# Reshaping a minibinder against a MarR family regulator

A glycine sits in one helix of this site, and its missing side chain leaves room beside a patch of leucine, valine and methionine. The target is a MarR family transcriptional regulator from Odoribacter, possibly just one domain of it.

Target sequence: MQNQIDTLRQLNYELIKNLGLFRQRAGLSFGQRHTLYHINAHQGLSIQELAELLQVDHSTMSRNVKKLMQADLVETFQDDADKRRKMIALSAVGRQVLDEATESINLTISNALQSLDEDEIENVITNLRKYSKALEGVR

Starting minibinder, 87 residues: MTEQELIQLIMKTAFYAEEAGVDTDDGDVTAEQLAEVAKKLAKDFPGISPKKIVDMLFFVLGFPKLPDEDIDKLKKEVLKELEEYVQ

Backbone model:
């Protein structure tokens, strides 16, 4: 049991590293990419909402958003429910760059799968799904 | 370290590295840039050891364009500078 736990702990680390989950992609740092992802998924967010989701302080989030605005990746609009609030949405360029970053991740996975046959791919998916489900249940 | 602290450390590593001009797709990253990031992280997370801050910094950034020996050299330089800073 302890050898299996040690092996899984090492594998978890290696998966994160080899997938490059935190790696810069399409010119976006992980922080920028994660910010754009949430803005897109929620169809707009305030700086305070972004700071809460990304679990960073407001000043750090504000500086990051300012850089994204200077790069034309995001734009502001007023919140209809509270006109004192500025909401942040993706620009057309921001959406394109986020899509490119997502495709970079997909290419990493696709390239890795080329070294596996169909049965091996199915085994990976099946067993990772089981492992992920078990971890979710004890979370 | 709590899950919340870990997430915060990861996110701040990414943001501070970008602010310092670190480009991990380019091989021209310097120990000075990385030490700047590490010092900000140590200030924000005073309960995390310099070794763990530096290990996390390099884990998050990855540096896919650098060979392992260059990464190890940078880690040692950044750790030395961070340890001197926090004394």
């Amino acid at each position: 049991m302890q050898n299996q736990i040690d092996t899984l702990r090492q594998l978890n680390y290696e998966l994160i590293k080899n997938l490059g989950l935190f790696r810069q992609r399409a010119g976006l740092s992980f922080g920028q990419r994660h910010t754009l992802y949430h803005i897109n998924a929620h169809q707009g967010l305030s700086i305070q909402e972004l700071a809460e989701l990304l679990q960073v302080d407001h000043s750090t989030m504000s500086r990051n958003v300012k850089k994204l605005m200077q790069a034309d990746l995001v734009e502001t609009f007023q919140d209809d429910a509270d006109k004192r609030r500025k909401m942040i949405a993706l620009s057309a360029v921001g959406r394109q760059v986020l899509d490119e970053a997502t495709e970079s991740i997909n290419l990493t996975i696709s390239n890795a799968l080329q070294s596996l046959d169909e049965d091996e791919i199915e085994n990976v998916i099946t067993n990772l799904r089981k492992y992920s489900k078990a971890l979710e249940g004890v979370r | 370290m709590t899950e919340q602290e870990l997430i915060q450390l990861i996110m701040k590593t990414a943001f501070y590295a970008e602010e310092a001009g670190v480009d991990t797709d380019d091989g021209d990253v310097t120990a000075e840039q990385l030490a700047e990031v590490a010092k900000k992280l140590a200030k924000d997370f005073p309960g995390i050891s310099p070794k763990k801050i530096v290990d996390m910094l390099f884990f998050v950034l990855g540096f896919p364009k650098l060979p392992d020996e260059d990464i190890d050299k940078l880690k040692k330089e950044v750790l030395k500078e961070l340890e001197e800073y926090v004394q």

Nothing here is measured; structures and binding effects alike are computed predictions.

The binder's first helix lays Phe15 against that glycine, target Gly31. Around it, binder Lys12, Glu18 and Glu19 form salt bridges with target Asp57, Lys67 and Arg63, respectively. The third helix brings Phe59 and Val60 onto target Phe22. Each round modifies the current lead, initially this design, and every replacement is on the binder.

## Round 1: Glu18Arg + Glu19Asp + Asp25Glu

With Glu18Arg + Glu19Asp + Asp25Glu, predicted affinity falls far below that of the current lead. No reliable pose emerges. Arginine would put positive charge near target Lys67, and the shorter Asp19 might not reach target Arg63. The loop residue that hydrogen-bonds to target Gln24 also changes, so the blame cannot be assigned.

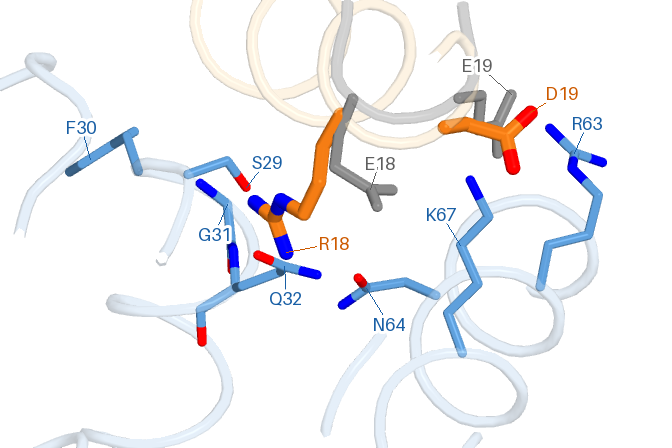
Glu18Arg and Glu19Asp overlaid on the earlier pose, with old side chains gray, new ones orange, and target residues including Gln32, Arg63 and Lys67 blue. Each close-up shows one of several predicted models, with close polar atoms joined by dashes; some don't hold up in repeat predictions, and the text doesn't count them.

## Round 2: Gln4Arg + Phe15Met + Glu18Lys

The complex bearing Gln4Arg + Phe15Met + Glu18Lys is predicted to be much looser, and the binder cannot be placed with confidence. Its Gln4 only grazes target Gln55, so I suspect the lost ring at 15, the reversed charge facing target Lys67, or both.

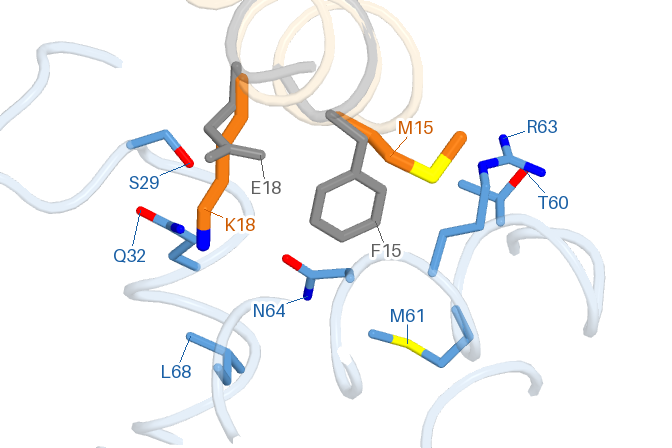
Phe15Met and Glu18Lys overlaid on the earlier pose, near target Ser29, Gln32, Met61 and Asn64.

## Round 3: Phe15His

Phe15His is expected to leave the binder holding the target far less tightly. In the current lead, Phe15 nestles among target Gly31, Val56, Thr60, Met61 and Asn64; with histidine there is no convincing arrangement. A smaller, more polar ring probably fills this largely nonpolar hollow poorly and buries nitrogens that need partners.

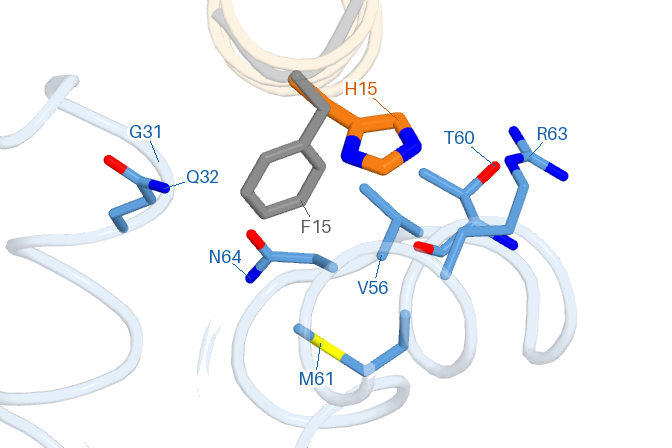
Phe15His overlaid on the earlier pose, among target Gly31, Val56, Thr60, Met61 and Asn64.

## Round 4: Gln4Lys + Lys12Tyr + Glu18Thr

The Gln4Lys + Lys12Tyr + Glu18Thr variant's predicted grip is tighter than before, and it becomes the current lead. Tyr12 gives up lysine's salt bridge but lies against target Val56 and Thr60 and hydrogen-bonds to both the backbone and side chain of target Asp57. Thr18 trades glutamate's links to target Gln32 and Lys67 for a hydrogen bond to target Ser29. Lys4 stays peripheral, while binder Gln8 gains a hydrogen bond to the backbone of target Gln55.

Tyrosine's combination of packing and hydrogen bonding could plausibly outweigh a salt bridge, but no replacement is isolated here.

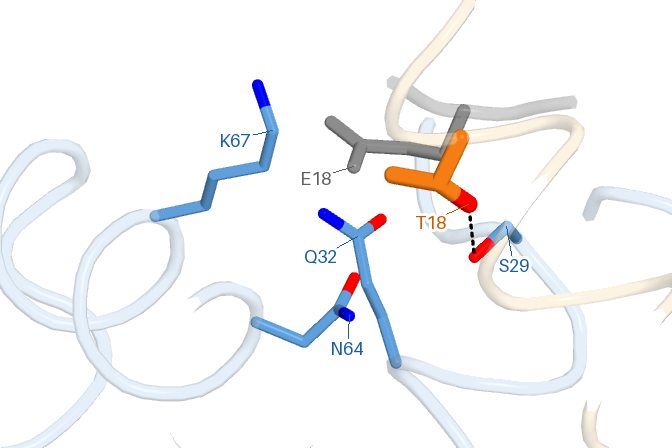
Glu18Thr beside target Ser29, Gln32, Asn64 and Lys67.

## Round 5: Ala14Phe

With Ala14Phe, computed affinity roughly matches the current lead's, so alanine stays. Where alanine only brushes target Phe30 and Gly31, the ring rests on both and on target Phe22. However, binder Ile10 and Met11 lose their packing against target Phe30, and Thr18 exchanges its bond to target Ser29 for contact with target Lys67. Gains and losses appear to cancel.

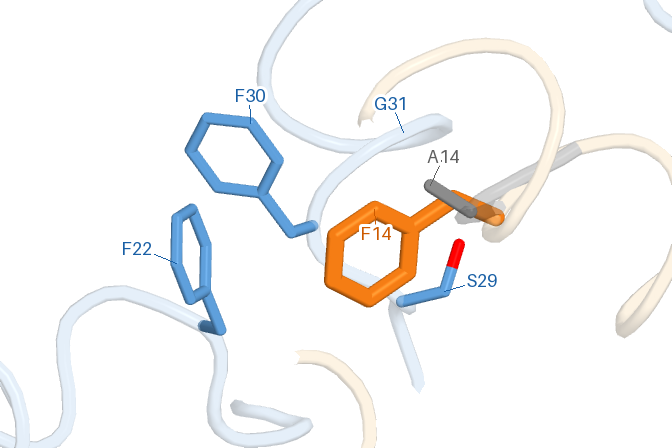
Ala14Phe with target Phe22, Ser29, Phe30 and Gly31.

## Round 6: Thr18Asp

The complex bearing Thr18Asp is modelled as tighter, and this replacement is carried forward. Asp18 keeps the hydrogen bond to target Ser29 and adds one from its own backbone to target Lys67. A short acid may suit this spot by accepting the serine's hydrogen bond near a positive charge, although no salt bridge appears. The gain comes despite binder Ile10 leaving target Phe30, and binder Asp23 and Asp25 losing their hydrogen bonds to target Gln24.

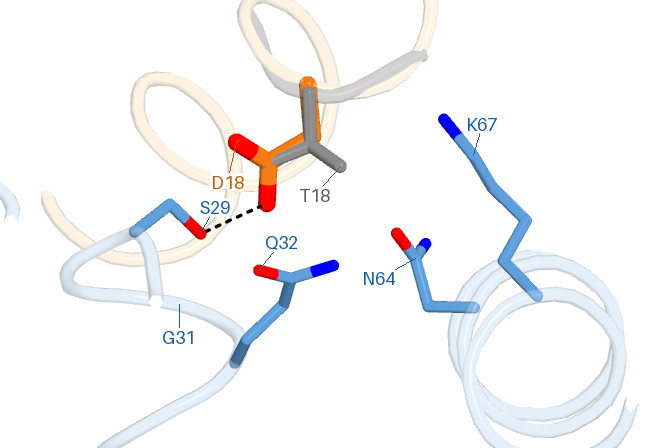
Thr18Asp with target Ser29, Gln32, Asn64 and Lys67.

## Round 7: Gln8Glu + Phe15Met + Val37Ile

Gln8Glu + Phe15Met + Val37Ile is predicted to leave binding much weaker, with no trustworthy pose. Glutamate lacks the amide with which Gln8 probably donates its hydrogen bond to the backbone of target Gln55, and methionine lacks Phe15's flat face. Val37, on the binder's second helix, has no lasting target contact and is the less likely cause.

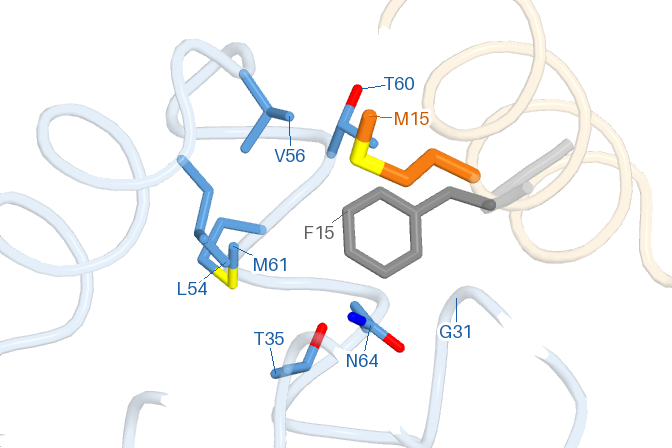
Phe15Met among target Gly31, Leu54, Val56 and Met61.

## Round 8: Tyr16Glu

The Tyr16Glu variant's computed grip is looser than before. Tyr16 only skims target Arg63, and glutamate finds no stable partner, even with that arginine nearby. These contacts do not explain the loss.

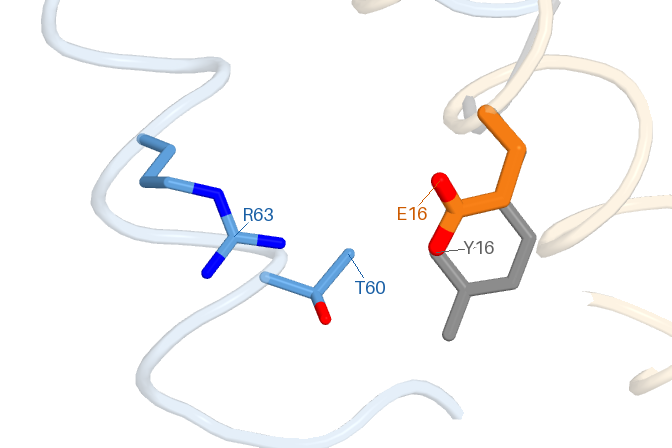
Tyr16Glu near target Thr60 and Arg63.

## Round 9: Phe15Met + Glu19Lys + Val60Phe

With Phe15Met + Glu19Lys + Val60Phe, predicted affinity drops sharply, and the pose becomes uncertain. In the current lead, Glu19 pairs with target Arg63 and hydrogen-bonds to target Asn64, so lysine would face a like charge. Removing the ring at 15 and adding bulk against target Phe22 may also contribute.

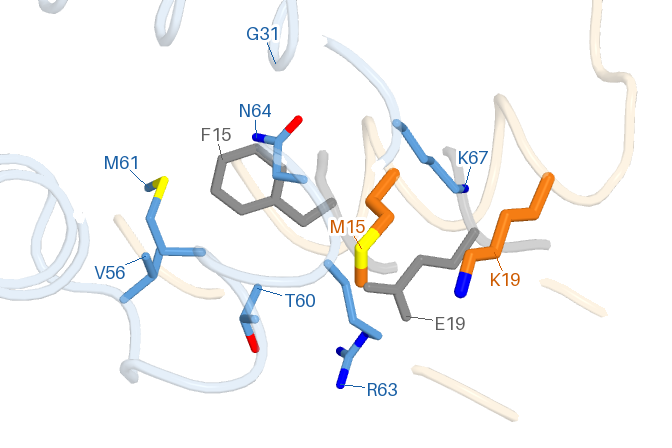
Phe15Met and Glu19Lys with target Val56, Met61, Arg63 and Asn64.

## Round 10: Glu19Ala + Asp23Ala + Thr24Arg

The complex bearing Glu19Ala + Asp23Ala + Thr24Arg is expected to be far looser, and its geometry is unresolved. Binder Asp23 and Thr24 make only glancing contact with target Gln24, so losing Glu19's bonds is the more obvious suspect. All three replacements also make the binder less negative opposite a basic surface.

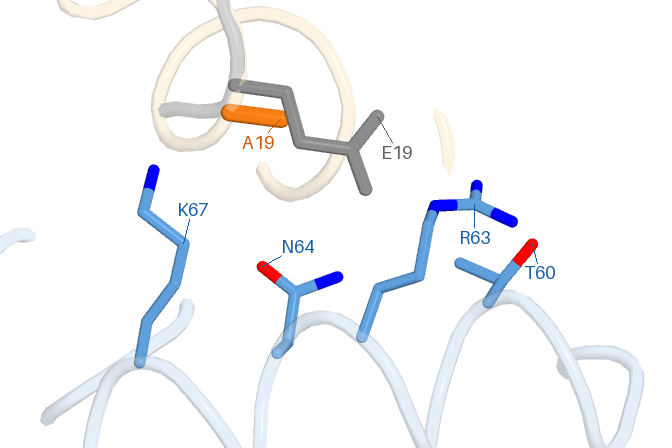
Glu19Ala overlaid on the earlier pose, near target Arg63, Asn64 and Lys67.

## Round 11: Lys4Arg + Asp18Glu + Val60Thr

Lys4Arg + Asp18Glu + Val60Thr leaves the binder much less tightly bound in the prediction. Glu18 regains the salt bridge to target Lys67 but loses aspartate's hydrogen bonds, and neighbouring Glu19 loses its bond to target Asn64. Polar Thr60 hardly meets target Phe22, where valine sat snugly, and Arg4 remains marginal.

Binder Ile10 and Asp23 recover their contacts with target Phe30 and Gln24, without rescuing the design. Extra length at 18 and polarity at 60 are both plausible causes.

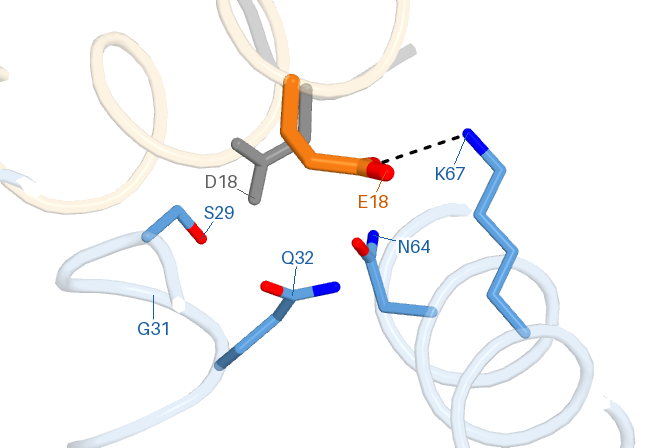
Asp18Glu with target Ser29, Gln32, Asn64 and Lys67.

## Round 12: Ala14Ser + Glu19Lys + Asp25Glu

The Ala14Ser + Glu19Lys + Asp25Glu variant's modelled grip is far looser, with no dependable structure to inspect. Lysine again reverses the charge opposite target Arg63. A hydroxyl near target Phe30 and a longer acid at target Gln24 could add to the cost.

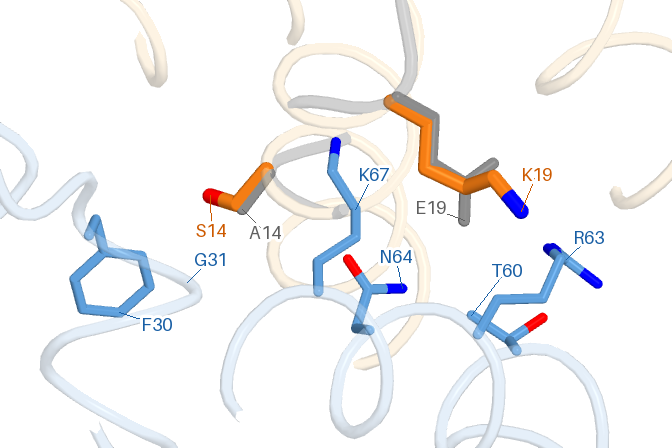
Glu19Lys and Ala14Ser overlaid on the earlier pose, near target Phe30, Gly31, Arg63 and Asn64.

## Round 13: Tyr12Phe + Phe15Leu + Phe59Leu

With Tyr12Phe + Phe15Leu + Phe59Leu, computed affinity is greatly reduced, and no clear binding mode remains. Each replacement looks conservative, yet each removes something: the hydroxyl available to target Asp57, the ring over target Gly31, and the ring against target Tyr13, Ile16 and Phe22. Hydrophobicity alone is apparently not enough across these positions.

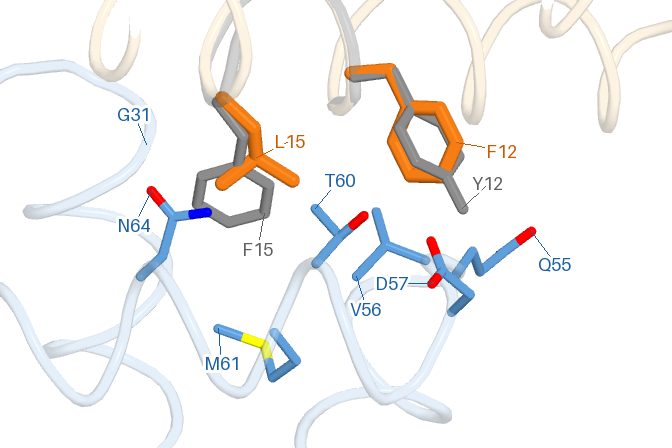
Phe15Leu and Tyr12Phe overlaid on the earlier pose, with target Gly31, Val56, Asp57 and Thr60.

## Round 14: Phe15Met + Glu19Lys + Pro64Gly

The complex bearing Phe15Met + Glu19Lys + Pro64Gly is predicted to be much looser and has no settled pose. Glycine removes the proline ring resting on target Arg23 and may make the loop floppier. The other two replacements are shared with round 9, which suggests that they could suffice.

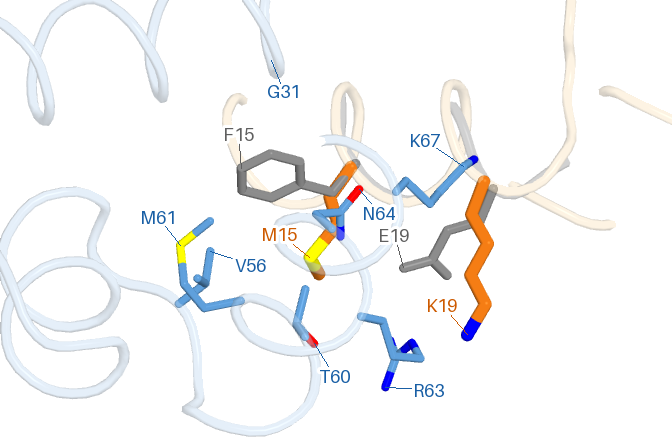
Phe15Met and Glu19Lys overlaid on the earlier pose, with target Gly31, Met61, Arg63 and Asn64.

## Round 15: Ala14Ile + Asp18Gly + Lys65Ala

Ala14Ile + Asp18Gly + Lys65Ala is expected to leave binding far weaker, and the new contacts cannot be read reliably. Glycine removes the side chain facing target Ser29, and both glycine and isoleucine favor a helix less than alanine does, so the first helix may suffer. Binder Lys65 has no persistent target contact to lose.

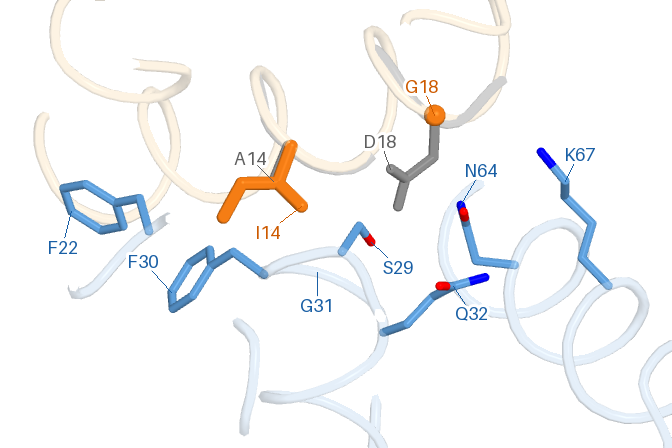
Asp18Gly and Ala14Ile overlaid on the earlier pose, near target Phe22, Ser29, Phe30 and Lys67.

## Round 16: Glu19Thr

The Glu19Thr variant's predicted grip is looser than before. The salt bridge to target Arg63 and hydrogen bond to target Asn64 disappear, leaving faint contact with target Asn64 and Lys67. This lone replacement is the cleanest evidence that position 19 benefits from glutamate, presumably through its reach and charge.

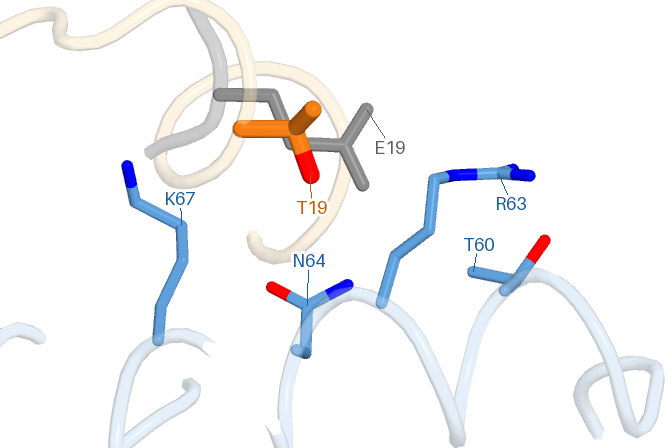
Glu19Thr with target Thr60, Arg63, Asn64 and Lys67.

## Round 17: Ile7Val + Ile10Ala + Glu19Phe

With Ile7Val + Ile10Ala + Glu19Phe, modelled affinity decreases steeply. Phe19 spreads over target Thr60, Arg63, Asn64 and Lys67 but cannot replace glutamate's polar bonds. Binder Lys40 now lies near the like charge of target Arg63, and binder Asp18 loses its backbone bond to target Lys67. Val7 scarcely reaches target Gln55, while Ala10 still meets target Phe22. The added packing seems too little to offset these combined changes.

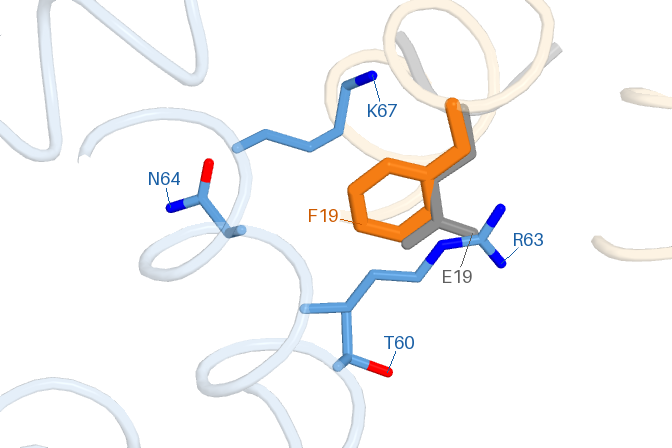
Glu19Phe beside target Thr60, Arg63, Asn64 and Lys67.

## Round 18: Ile7Met

The complex bearing Ile7Met is predicted to be about as tight as the current lead's, so isoleucine stays. Packing against target Gln55 dwindles to a light touch, suggesting that this particular contact contributes little.

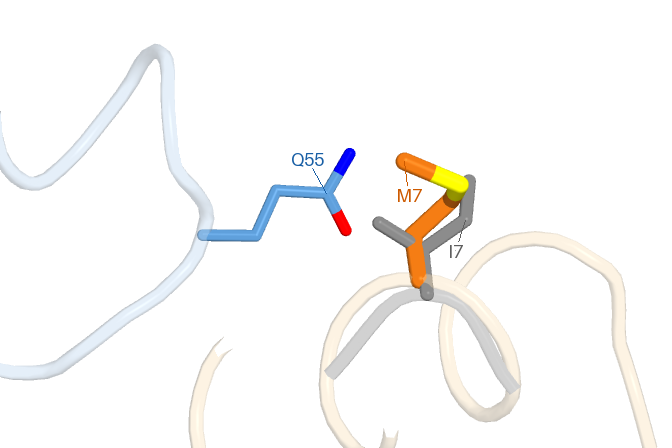
Ile7Met next to target Gln55.

## Round 19: Asp18Tyr + Asp25Gln + Val60Ile

Asp18Tyr + Asp25Gln + Val60Ile is computed to leave the binder far less tightly bound, with no credible pose. Tyrosine may be too bulky between target Ser29 and Lys67. Its effect cannot be separated from the lost charge near target Gln24 or the larger side chain at target Phe22.

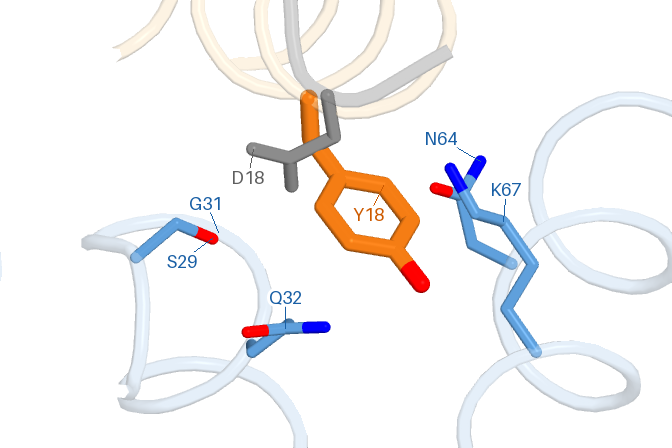
Asp18Tyr overlaid on the earlier pose, with target Ser29, Gln32, Asn64 and Lys67.

## The final design and what the target wants

The best design is the lead from round 6, which carries Gln4Lys + Lys12Tyr + Glu18Asp relative to the start. It is predicted to bind far better than the starting design, with a confidently modelled interface.

Final sequence: MTEKELIQLIMYTAFYADEAGVDTDDGDVTAEQLAEVAKKLAKDFPGISPKKIVDMLFFVLGFPKLPDEDIDKLKKEVLKELEEYVQ

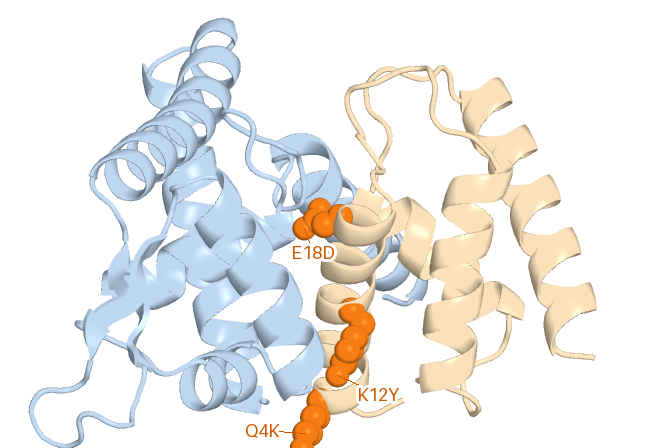
The whole final complex, with the target pale blue, the binder pale orange and side chains that differ from the start as orange spheres.

The predictions favor phenylalanine at binder position 15, over target Gly31 and against Leu54, Val56 and Met61. Histidine alone is very costly, and every combination containing methionine or leucine there also fares badly. Beside it they favor a short acid at 18, bonding to target Ser29, and a longer acid at 19, reaching target Arg63 and Asn64. Tyrosine at 12 offers packing and hydrogen bonds around target Asp57, though its benefit is never isolated. Tyr16 is preferred to glutamate for reasons the contacts leave open.

The favored design also keeps binder Met11 against target Phe30, His34 and Leu54, and binder Ile10, Phe59 and Val60 around target Phe22, although none of these nonpolar residues is tested alone. Methionine at 7 and phenylalanine at 14 are tolerated without predicted gain. On this evidence, avoid losing the phenyl ring at 15, placing positive charge or aromatic bulk at 18 or 19, and adding packing at the expense of the polar bonds those acids make.